The target was a molybdenum cofactor synthesis domain-containing protein from Halobacteria: MDETDGDADGAANTDGDGDGDGDTASPLQAESEREPASSPTANPDSPLGFAVVTVATSRSLDSDAAGEAVETVLEDAGHELATREHVGSDHDRVQSIVLRIIERDDVDVVVTAGATSVEPDDVVIEAVEPLLDKELAAFQELFTMLAYEEVGTRVVASRTLAGVAEGKPVFCLPGNADAACLGTESIVLPEARHLVTIANGHEDGTEGDDGVRDESEES

The starting design was a 68-residue helical minibinder: RMSKYMRELYEVALELYREGKLSPKHAELFEEYGLDDPAKFRKFVNDGDIEDSLSLLAEAAKALRARR

Co-folded model of the target and the binder:
């Protein structure tokens, strides 16, 4: 667990007009105006806003078990679900919905579940990879090591993708609940805050230990 | 402001619109919302009708892939 608490400083991020003025349908909308979790003025321990996207194939007609499991894990950790989306496994639709989500000011992290293996209609990795500014290749390696302990060589078909797009970590997880939970609990949750912080050009409060790039860049 | 990939999609959609090759429904969106302005395009994608924005982005993505 990180011990230090270096705060973000840039204040310019707060004027994003994330107004979901959906108009008359929902009486609760009048109370949902809150400061984005990624705001420089937000408490560093404040909840992150997650987007969770289930990508359904004909094989997963029955359930959103992976997405529901991810959602539960995230909420139990104290984070918020900024949006919950379901989309069929179509390359263009997956790409478009993830791209729209990345543009939202109330989303800090994107998690997709499903359609990442090697079946012909598994398109998520190919659809999302072009959106990434930087790829986090170690995610796949760590996921494989952890999942191997559970399922052995079956993990060879368990493709994942992780990266950063527009300052936001993006994680594409397999479509079964056990694998999606493994990735979320063991990698996404422990690292999400740190990744959000450094991807936006801020220090996360770690300083001077093996301290490579210390705090001199924060003003 | 717009992500790198969103900007690529915008440029393709704008080109198709100017060449008269954008689907009629999406061309009407361009005219109705002034989408030849990048700021208005971003606002439409973020705040506009979700099905319209997704279908417009999908047409642009298909065209972008065809160029590669």
């Amino acid at each position: 667990m990180d011990e230090t608490d270096g705060d973000a400083d840039g204040a310019a991020n707060t004027d994003g007009d994330g107004d979901g003025d959906g108009d008359t349908a929902s009486p609760l909308q009048a109370e949902s105006e809150r400061e984005p979790a990624s705001s420089p003025t937000a408490n560093p321990d404040s909840p992150l806003g997650f987007a969770v996207v289930t990508v359904a194939t004909s094989r997963s007609l029955d359930s959103d078990a992976a997405g529901e499991a991810v959602e539960t894990v995230l909420e139990d950790a104290g984070h918020e679900l900024a949006t919950r989306e379901h989309v069929g496994s179509d390359h263009d639709r997956v790409q478009s919905i993830v791209l729209r989500i990345i543009e939202r000011d109330d989303v800090d992290v994107v998690v997709t579940a499903g359609a990442t293996s090697v079946e012909p209609d598994d398109v998520v990795i190919e659809a999302v990879e072009p959106l990434l500014d930087k790829e986090l290749a170690a995610f796949q390696e760590l996921f494989t090591m952890l999942a191997y302990e559970e399922v052995g060589t079956r993990v060879v078909a368990s493709r994942t993708l992780a990266g950063v797009a527009e300052g936001k970590p993006v994680f594409c997880l397999p479509g079964n609940a056990d694998a999606a939970c493994l990735g979320t609990e063991s990698i996404v949750l422990p690292e999400a805050r740190h990744l959000v912080t450094i991807a936006n050009g801020h220090e996360d409060g770690t300083e001077g230990d093996d301290g490579v790039r210390d705090e001199s860049e924060e003003s | 402001r717009m992500s790198k990939y969103m900007r690529e999609l915008y440029e393709v959609a704008l080109e198709l619109y100017r060449e008269g090759k954008l689907s009629p429904k999406h061309a009407e969106l361009f005219e109705e919302y002034g989408l030849d302005d990048p700021a208005k395009f971003r606002k439409f994608v973020n705040d506009g009708d979700i099905e319209d924005s997704l279908s417009l982005l999908a047409e642009a993505a298909k065209a972008l892939r065809a160029r590669r």

The site lay along the target helix spanning His91 to Glu103, together with the following loop and nearby Glu85, Pro130 to Asp133, and Glu166. Residues numbered above 68 belong to the target, and lower numbers to the binder unless stated otherwise. All structures were computed, and each mutation's effect was inferred from the predicted interface rather than measured.

The first variant, R42K with V45I in binder helix 3, was predicted to bind about as well as the starting design. Neither could be placed reliably on the target, so there were no contacts to compare. The starting design remained the parent sequence.

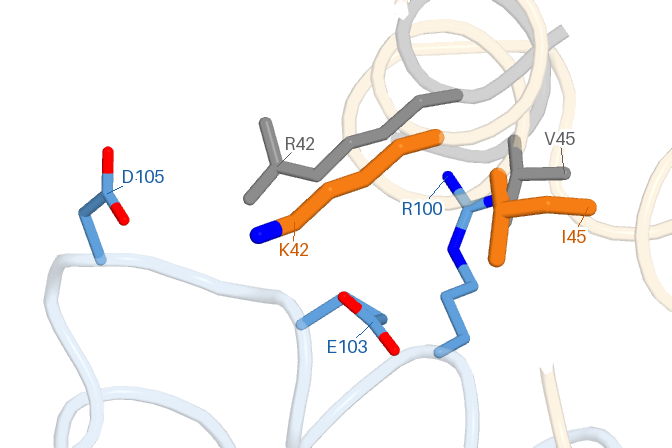
R42K and V45I are shown with target Arg100, Glu103 and Asp105, with old side chains gray, new ones orange and target residues blue. Only one of the repeated predictions is pictured each time, with dashes for its possible hydrogen bonds; the text goes by what most predictions agree on, which may be fewer bonds.

M6L, N46R and A61Q together were predicted to bind far more tightly and gave the new parent sequence. A defined pose emerged: Leu6 in helix 1 rested against Glu103, Arg46 in helix 3 lay against Glu103 and Arg104, and Gln61 in helix 4 hydrogen-bonded to Gln95, Ser96 and the Asp92 backbone. Holding both ends of the target helix probably fixed the orientation, though no single mutation could be credited.

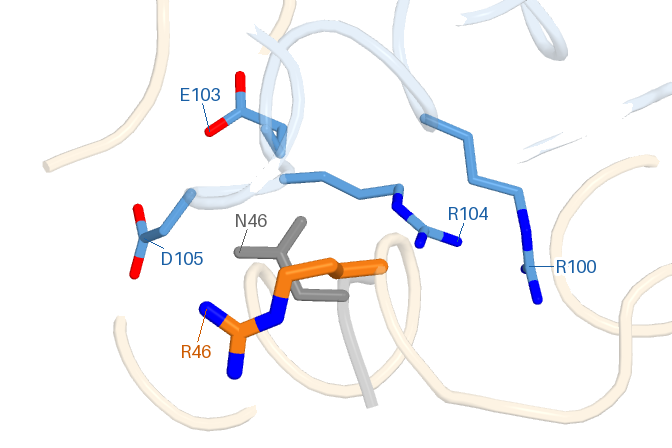
N46R is shown with target Arg100, Glu103, Arg104 and Asp105.

Combining R46N with S53A and Q61A in helix 4 made predicted binding much weaker. The variant undid two of the preceding mutations, removed the Ser53 hydroxyl that bonded to Arg100, and had no dependable pose. The shorter side chains at 46 and 61 plausibly fell short of their partners.

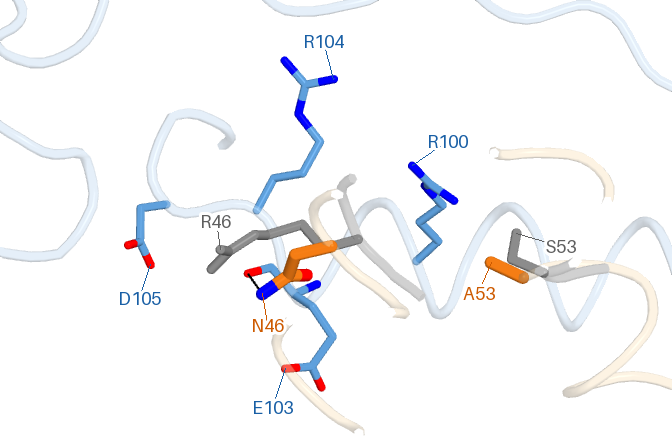
R46N and S53A appear with target Arg100, Glu103, Arg104 and Asp105.

A variant carrying R46I and E51R was predicted to bind far more weakly. Ile46 still touched Glu103 and bonded to Arg100 through its backbone, but lost Arg104. In helix 4, Glu51 had formed a salt bridge with Arg93, whereas Arg51 found no lasting partner, as might be expected when a charge facing an arginine turns positive.

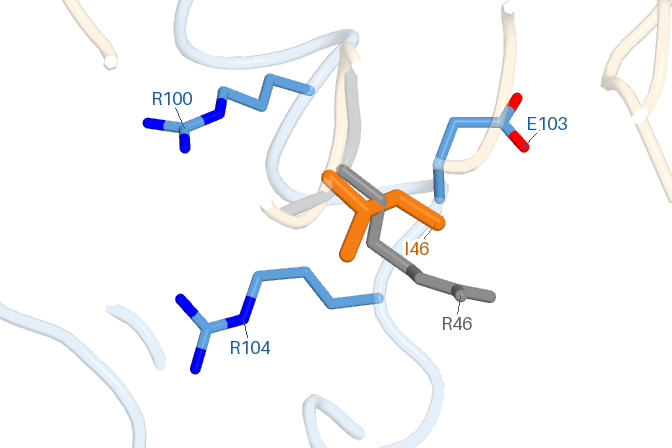
R46I is shown with target Arg100, Glu103 and Arg104, with the old binder laid onto the new pose.

With Y5H, R42I and Q61K, the binder was predicted to bind much more weakly, and its placement became uncertain. In the parent sequence, Tyr5 had bonded to Gln95 and lain against Leu99 and Leu131, while Arg42 had paired with Glu103 and Asp105. Histidine offers less nonpolar surface, isoleucine has no charge, and lysine cannot accept hydrogen bonds as Gln61 can, so any of the three could have contributed.

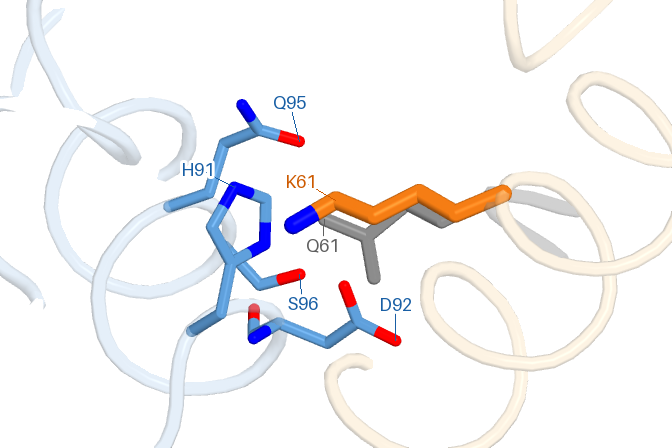
Q61K is shown on the earlier design's pose with target His91, Asp92, Gln95 and Ser96.

K4R in helix 1 and A58E in helix 4 gave tighter predicted binding, and both were carried forward. Lys4 had offered only a backbone hydrogen bond to Glu166. Arg4 kept it, formed a salt bridge with Asp133 and bonded to the backbones of Pro130 and Leu132, a role suited to arginine's several hydrogen-bond donors. Where Ala58 had only grazed Asp92, Glu58 packed against it and paired with Arg93. These gains apparently outweighed Glu58's closeness to the acidic Asp90 and the loss of Tyr5's bond to Gln95.

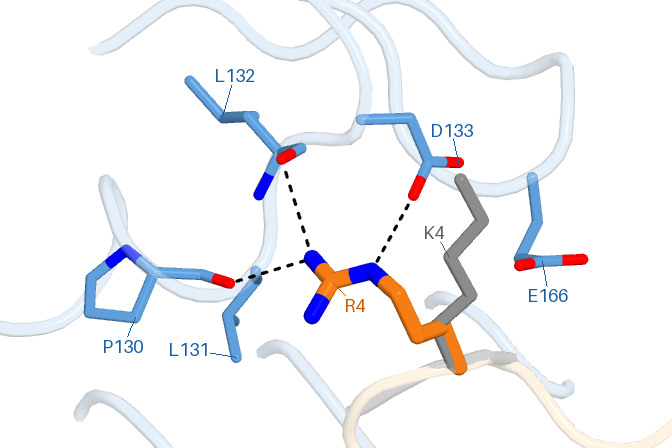
K4R is shown with target Pro130, Leu131, Leu132, Asp133 and Glu166, with the old binder laid onto the new pose.

The helix 4 mutations I50E and L57Q left predicted binding essentially unchanged and were not kept. Glu50 gave up Ile50's contact with Arg100 and sat near the like-charged Glu85, while Gln57 lay against Ser96 as leucine had. Helix 1 gained contacts with Gln95 and Leu99, but Gln61 lost Asp92, so the effects may have cancelled.

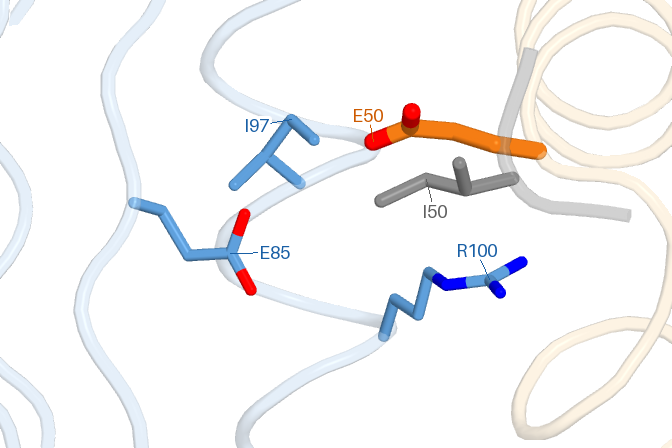
I50E appears with target Glu85, Ile97 and Arg100.

D47E in helix 3 with L54I in helix 4 was predicted to bind about as tightly as the parent sequence, which stayed in place. Asp47 had scarcely reached Arg100, and Glu47 made no persistent contact. Ile54 covered Arg93, Ser96 and Ile97 just as Leu54 had, suggesting that either hydrophobic side chain fitted. Elsewhere, Ile50 gained Ile97 and Glu58 lost its salt bridge.

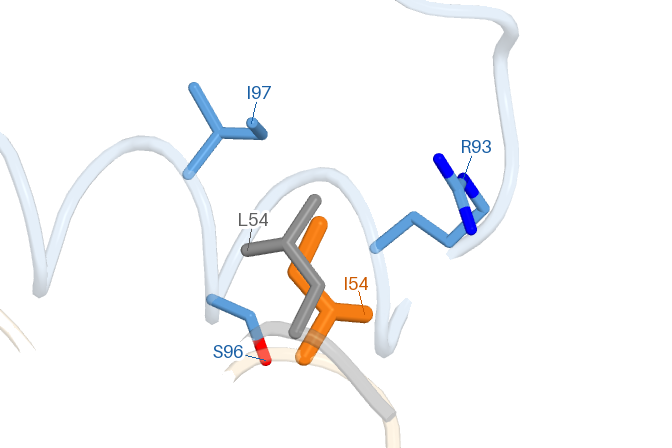
L54I is shown with target Arg93, Ser96 and Ile97.

The variant combining R1G, L35M, V45I and S53A was predicted to bind more tightly and became the parent sequence. The contacts did not explain why. Loop positions 1 and 35 had little or no contact before or after, Ile45 met Arg100 as valine had, and Ala53 gave up serine's hydrogen bond to Arg100. The one evident gain was Arg42 settling against Glu103.

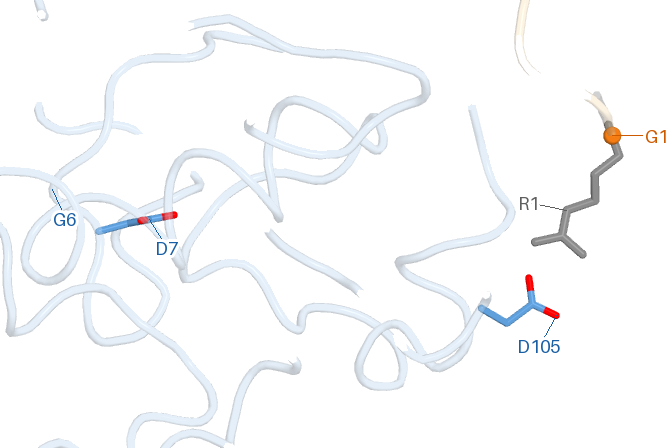
R1G is shown with the target's Gly6, Asp7 and Asp105.

Predicted binding was far weaker with R4I, Y5S and A53D. Ile4 contacted Pro130 and Leu131 but could not pair with Asp133, and the small Ser5 lost most of tyrosine's packing. Nearby Ser3 also let go of Glu103 and Glu166. A new salt bridge from Asp53 to Arg100 evidently did not compensate.

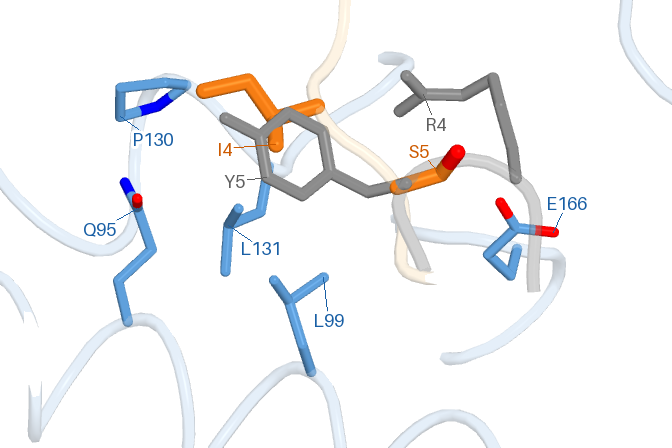
R4I and Y5S are shown with target Gln95, Leu99, Pro130, Leu131 and Glu166, with the old binder laid onto the new pose.

S3E, R4A and L6F, around the start of helix 1, were predicted to make binding much weaker. Glu3 traded serine's hydrogen bonds to Glu103 for a likely repulsion with Glu166, and Ala4 kept none of arginine's contacts. The binder shifted: Phe6 met Leu99 instead of Glu103, Met2 moved against the target helix, and Arg42 lost its bonds to Asp105 and the Glu103 backbone.

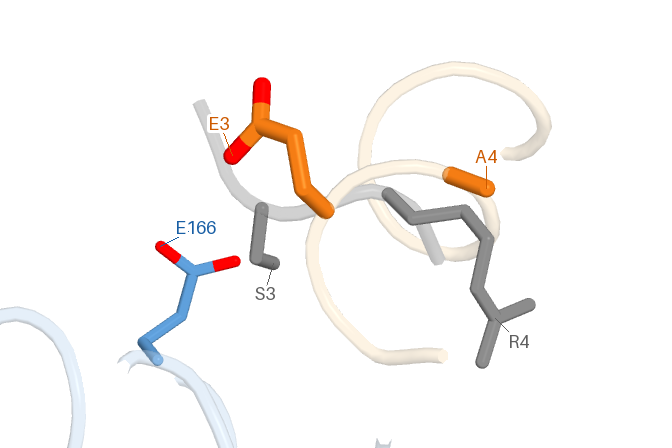
S3E and R4A are shown with target Glu166, with the old binder laid onto the new pose.

A variant with R42G, R46D and Q61R was predicted to bind far more weakly and could not be positioned with confidence. It removed both arginines facing the Glu103 to Asp105 stretch and put an acid there, probably turning attraction into repulsion. Arginine may also have been too bulky to reproduce Gln61's hydrogen bonds.

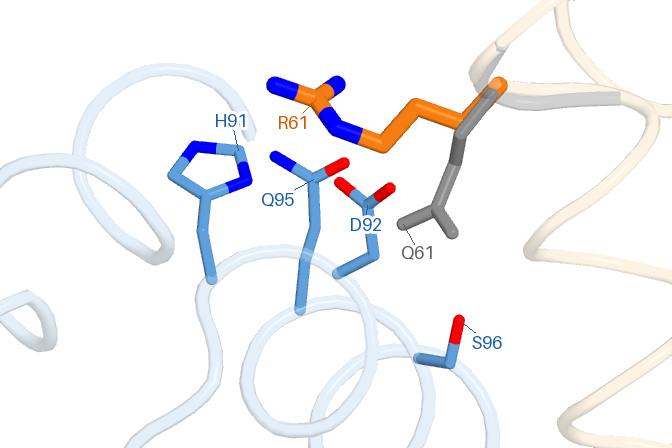
Q61R is shown on the earlier design's pose with target His91, Asp92, Gln95 and Ser96.

I50E and L57Q returned alongside R68Q, and this variant was predicted to bind more tightly, becoming the parent sequence. Glu50 again sat near Glu85 but this time retained contact with Arg100, and Gln57 added a hydrogen bond to the Ser96 backbone, something a leucine side chain cannot do. Tyr5 regained its bond to Gln95, and Leu6 and Leu9 reached Leu99, although Arg4, Arg42 and Ile45 lost some contact. Position 68 had no steady partner either way, so the difference from the earlier attempt could have come from R68Q or from the mutations adopted in between.

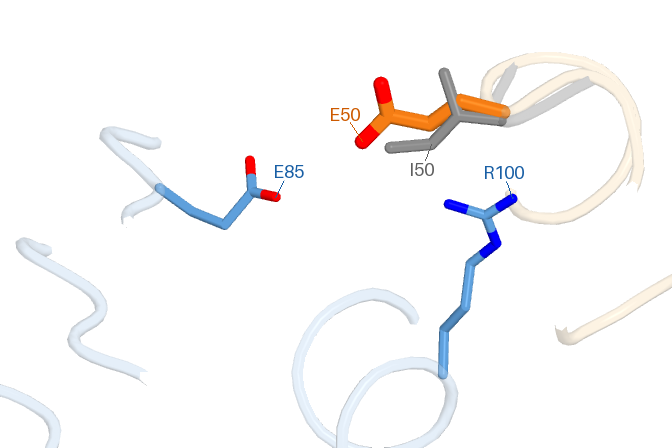
I50E is shown with target Glu85 and Arg100, with the old binder laid onto the new pose.

G1H with Q57G led to much weaker predicted binding. Position 1 stayed marginal, making Q57G the likelier cause. Gly57 hardly reached Ser96, and glycine also tends to destabilize helices. Leu9 lost Leu99, and hydrogen bonds from Arg46 to Arg100 and from Glu58 to Ser96 disappeared, though Gln61 gained one to Ser96.

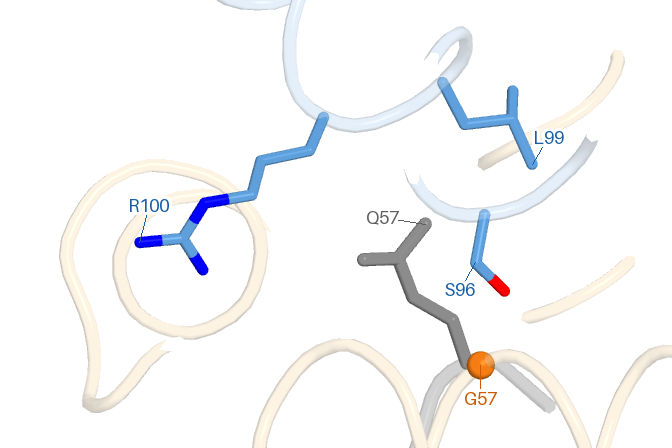
Q57G appears with target Ser96, Leu99 and Arg100.

The variant carrying Y5E and R46G was predicted to bind far more weakly, with no reliable pose. Glutamate put a charge where Tyr5 had covered the nonpolar Leu99, Pro130 and Leu131. Glycine removed the Arg46 side chain, which by then also formed a salt bridge with Asp105. Either change could have been responsible.

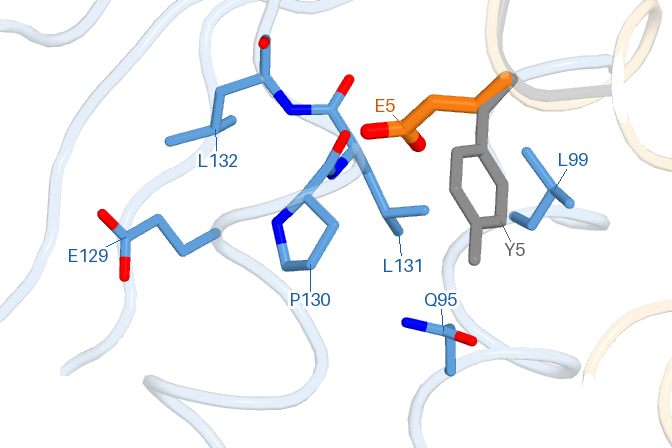
Y5E is shown on the earlier design's pose with target Gln95, Leu99, Glu129, Pro130, Leu131 and Leu132.

The best design was the parent sequence reached with I50E, L57Q and R68Q, which had a confidently modelled interface and was predicted to bind far more tightly than the start: GMSRYLRELYEVALELYREGKLSPKHAELFEEYGMDDPAKFRKFIRDGDEEDALSLQEEAQKALRARQ

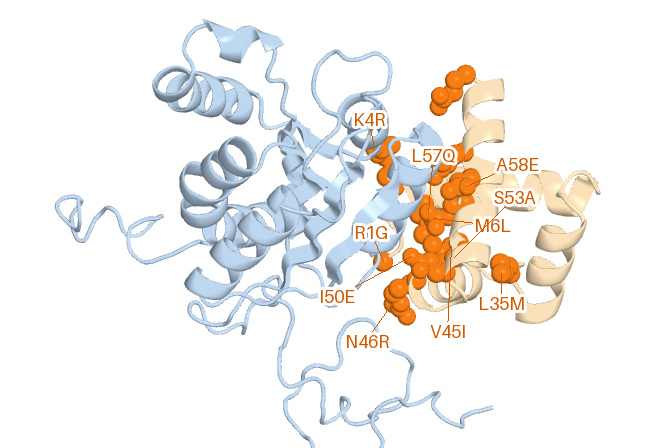
The final complex is shown with the target pale blue, the binder pale orange and side chains that differ from the start as orange spheres.

The predictions favored a binder that held the whole length of the target helix. In binder helix 1, that meant arginine at 4 reaching Asp133 and the neighboring backbone, tyrosine at 5 over Leu99 and Leu131, and leucines at 6 and 9 against Leu99, preceded by a small polar Ser3 at Glu103. In helix 3, arginines at 42 and 46 complemented Glu103 and Asp105. Helix 4 supplied glutamates at 51 and 58 for Arg93, leucine or isoleucine at 54 over Ile97, and glutamines at 57 and 61 bonding to the backbone around Asp92 and Ser96.

Because mutations came in groups, these individual preferences remained inferences. The predictions argued against removing the arginines at 4, 42 or 46, shrinking or charging Tyr5, and placing an acid at 3, glycine at 57, or a positive charge at 51 or 61.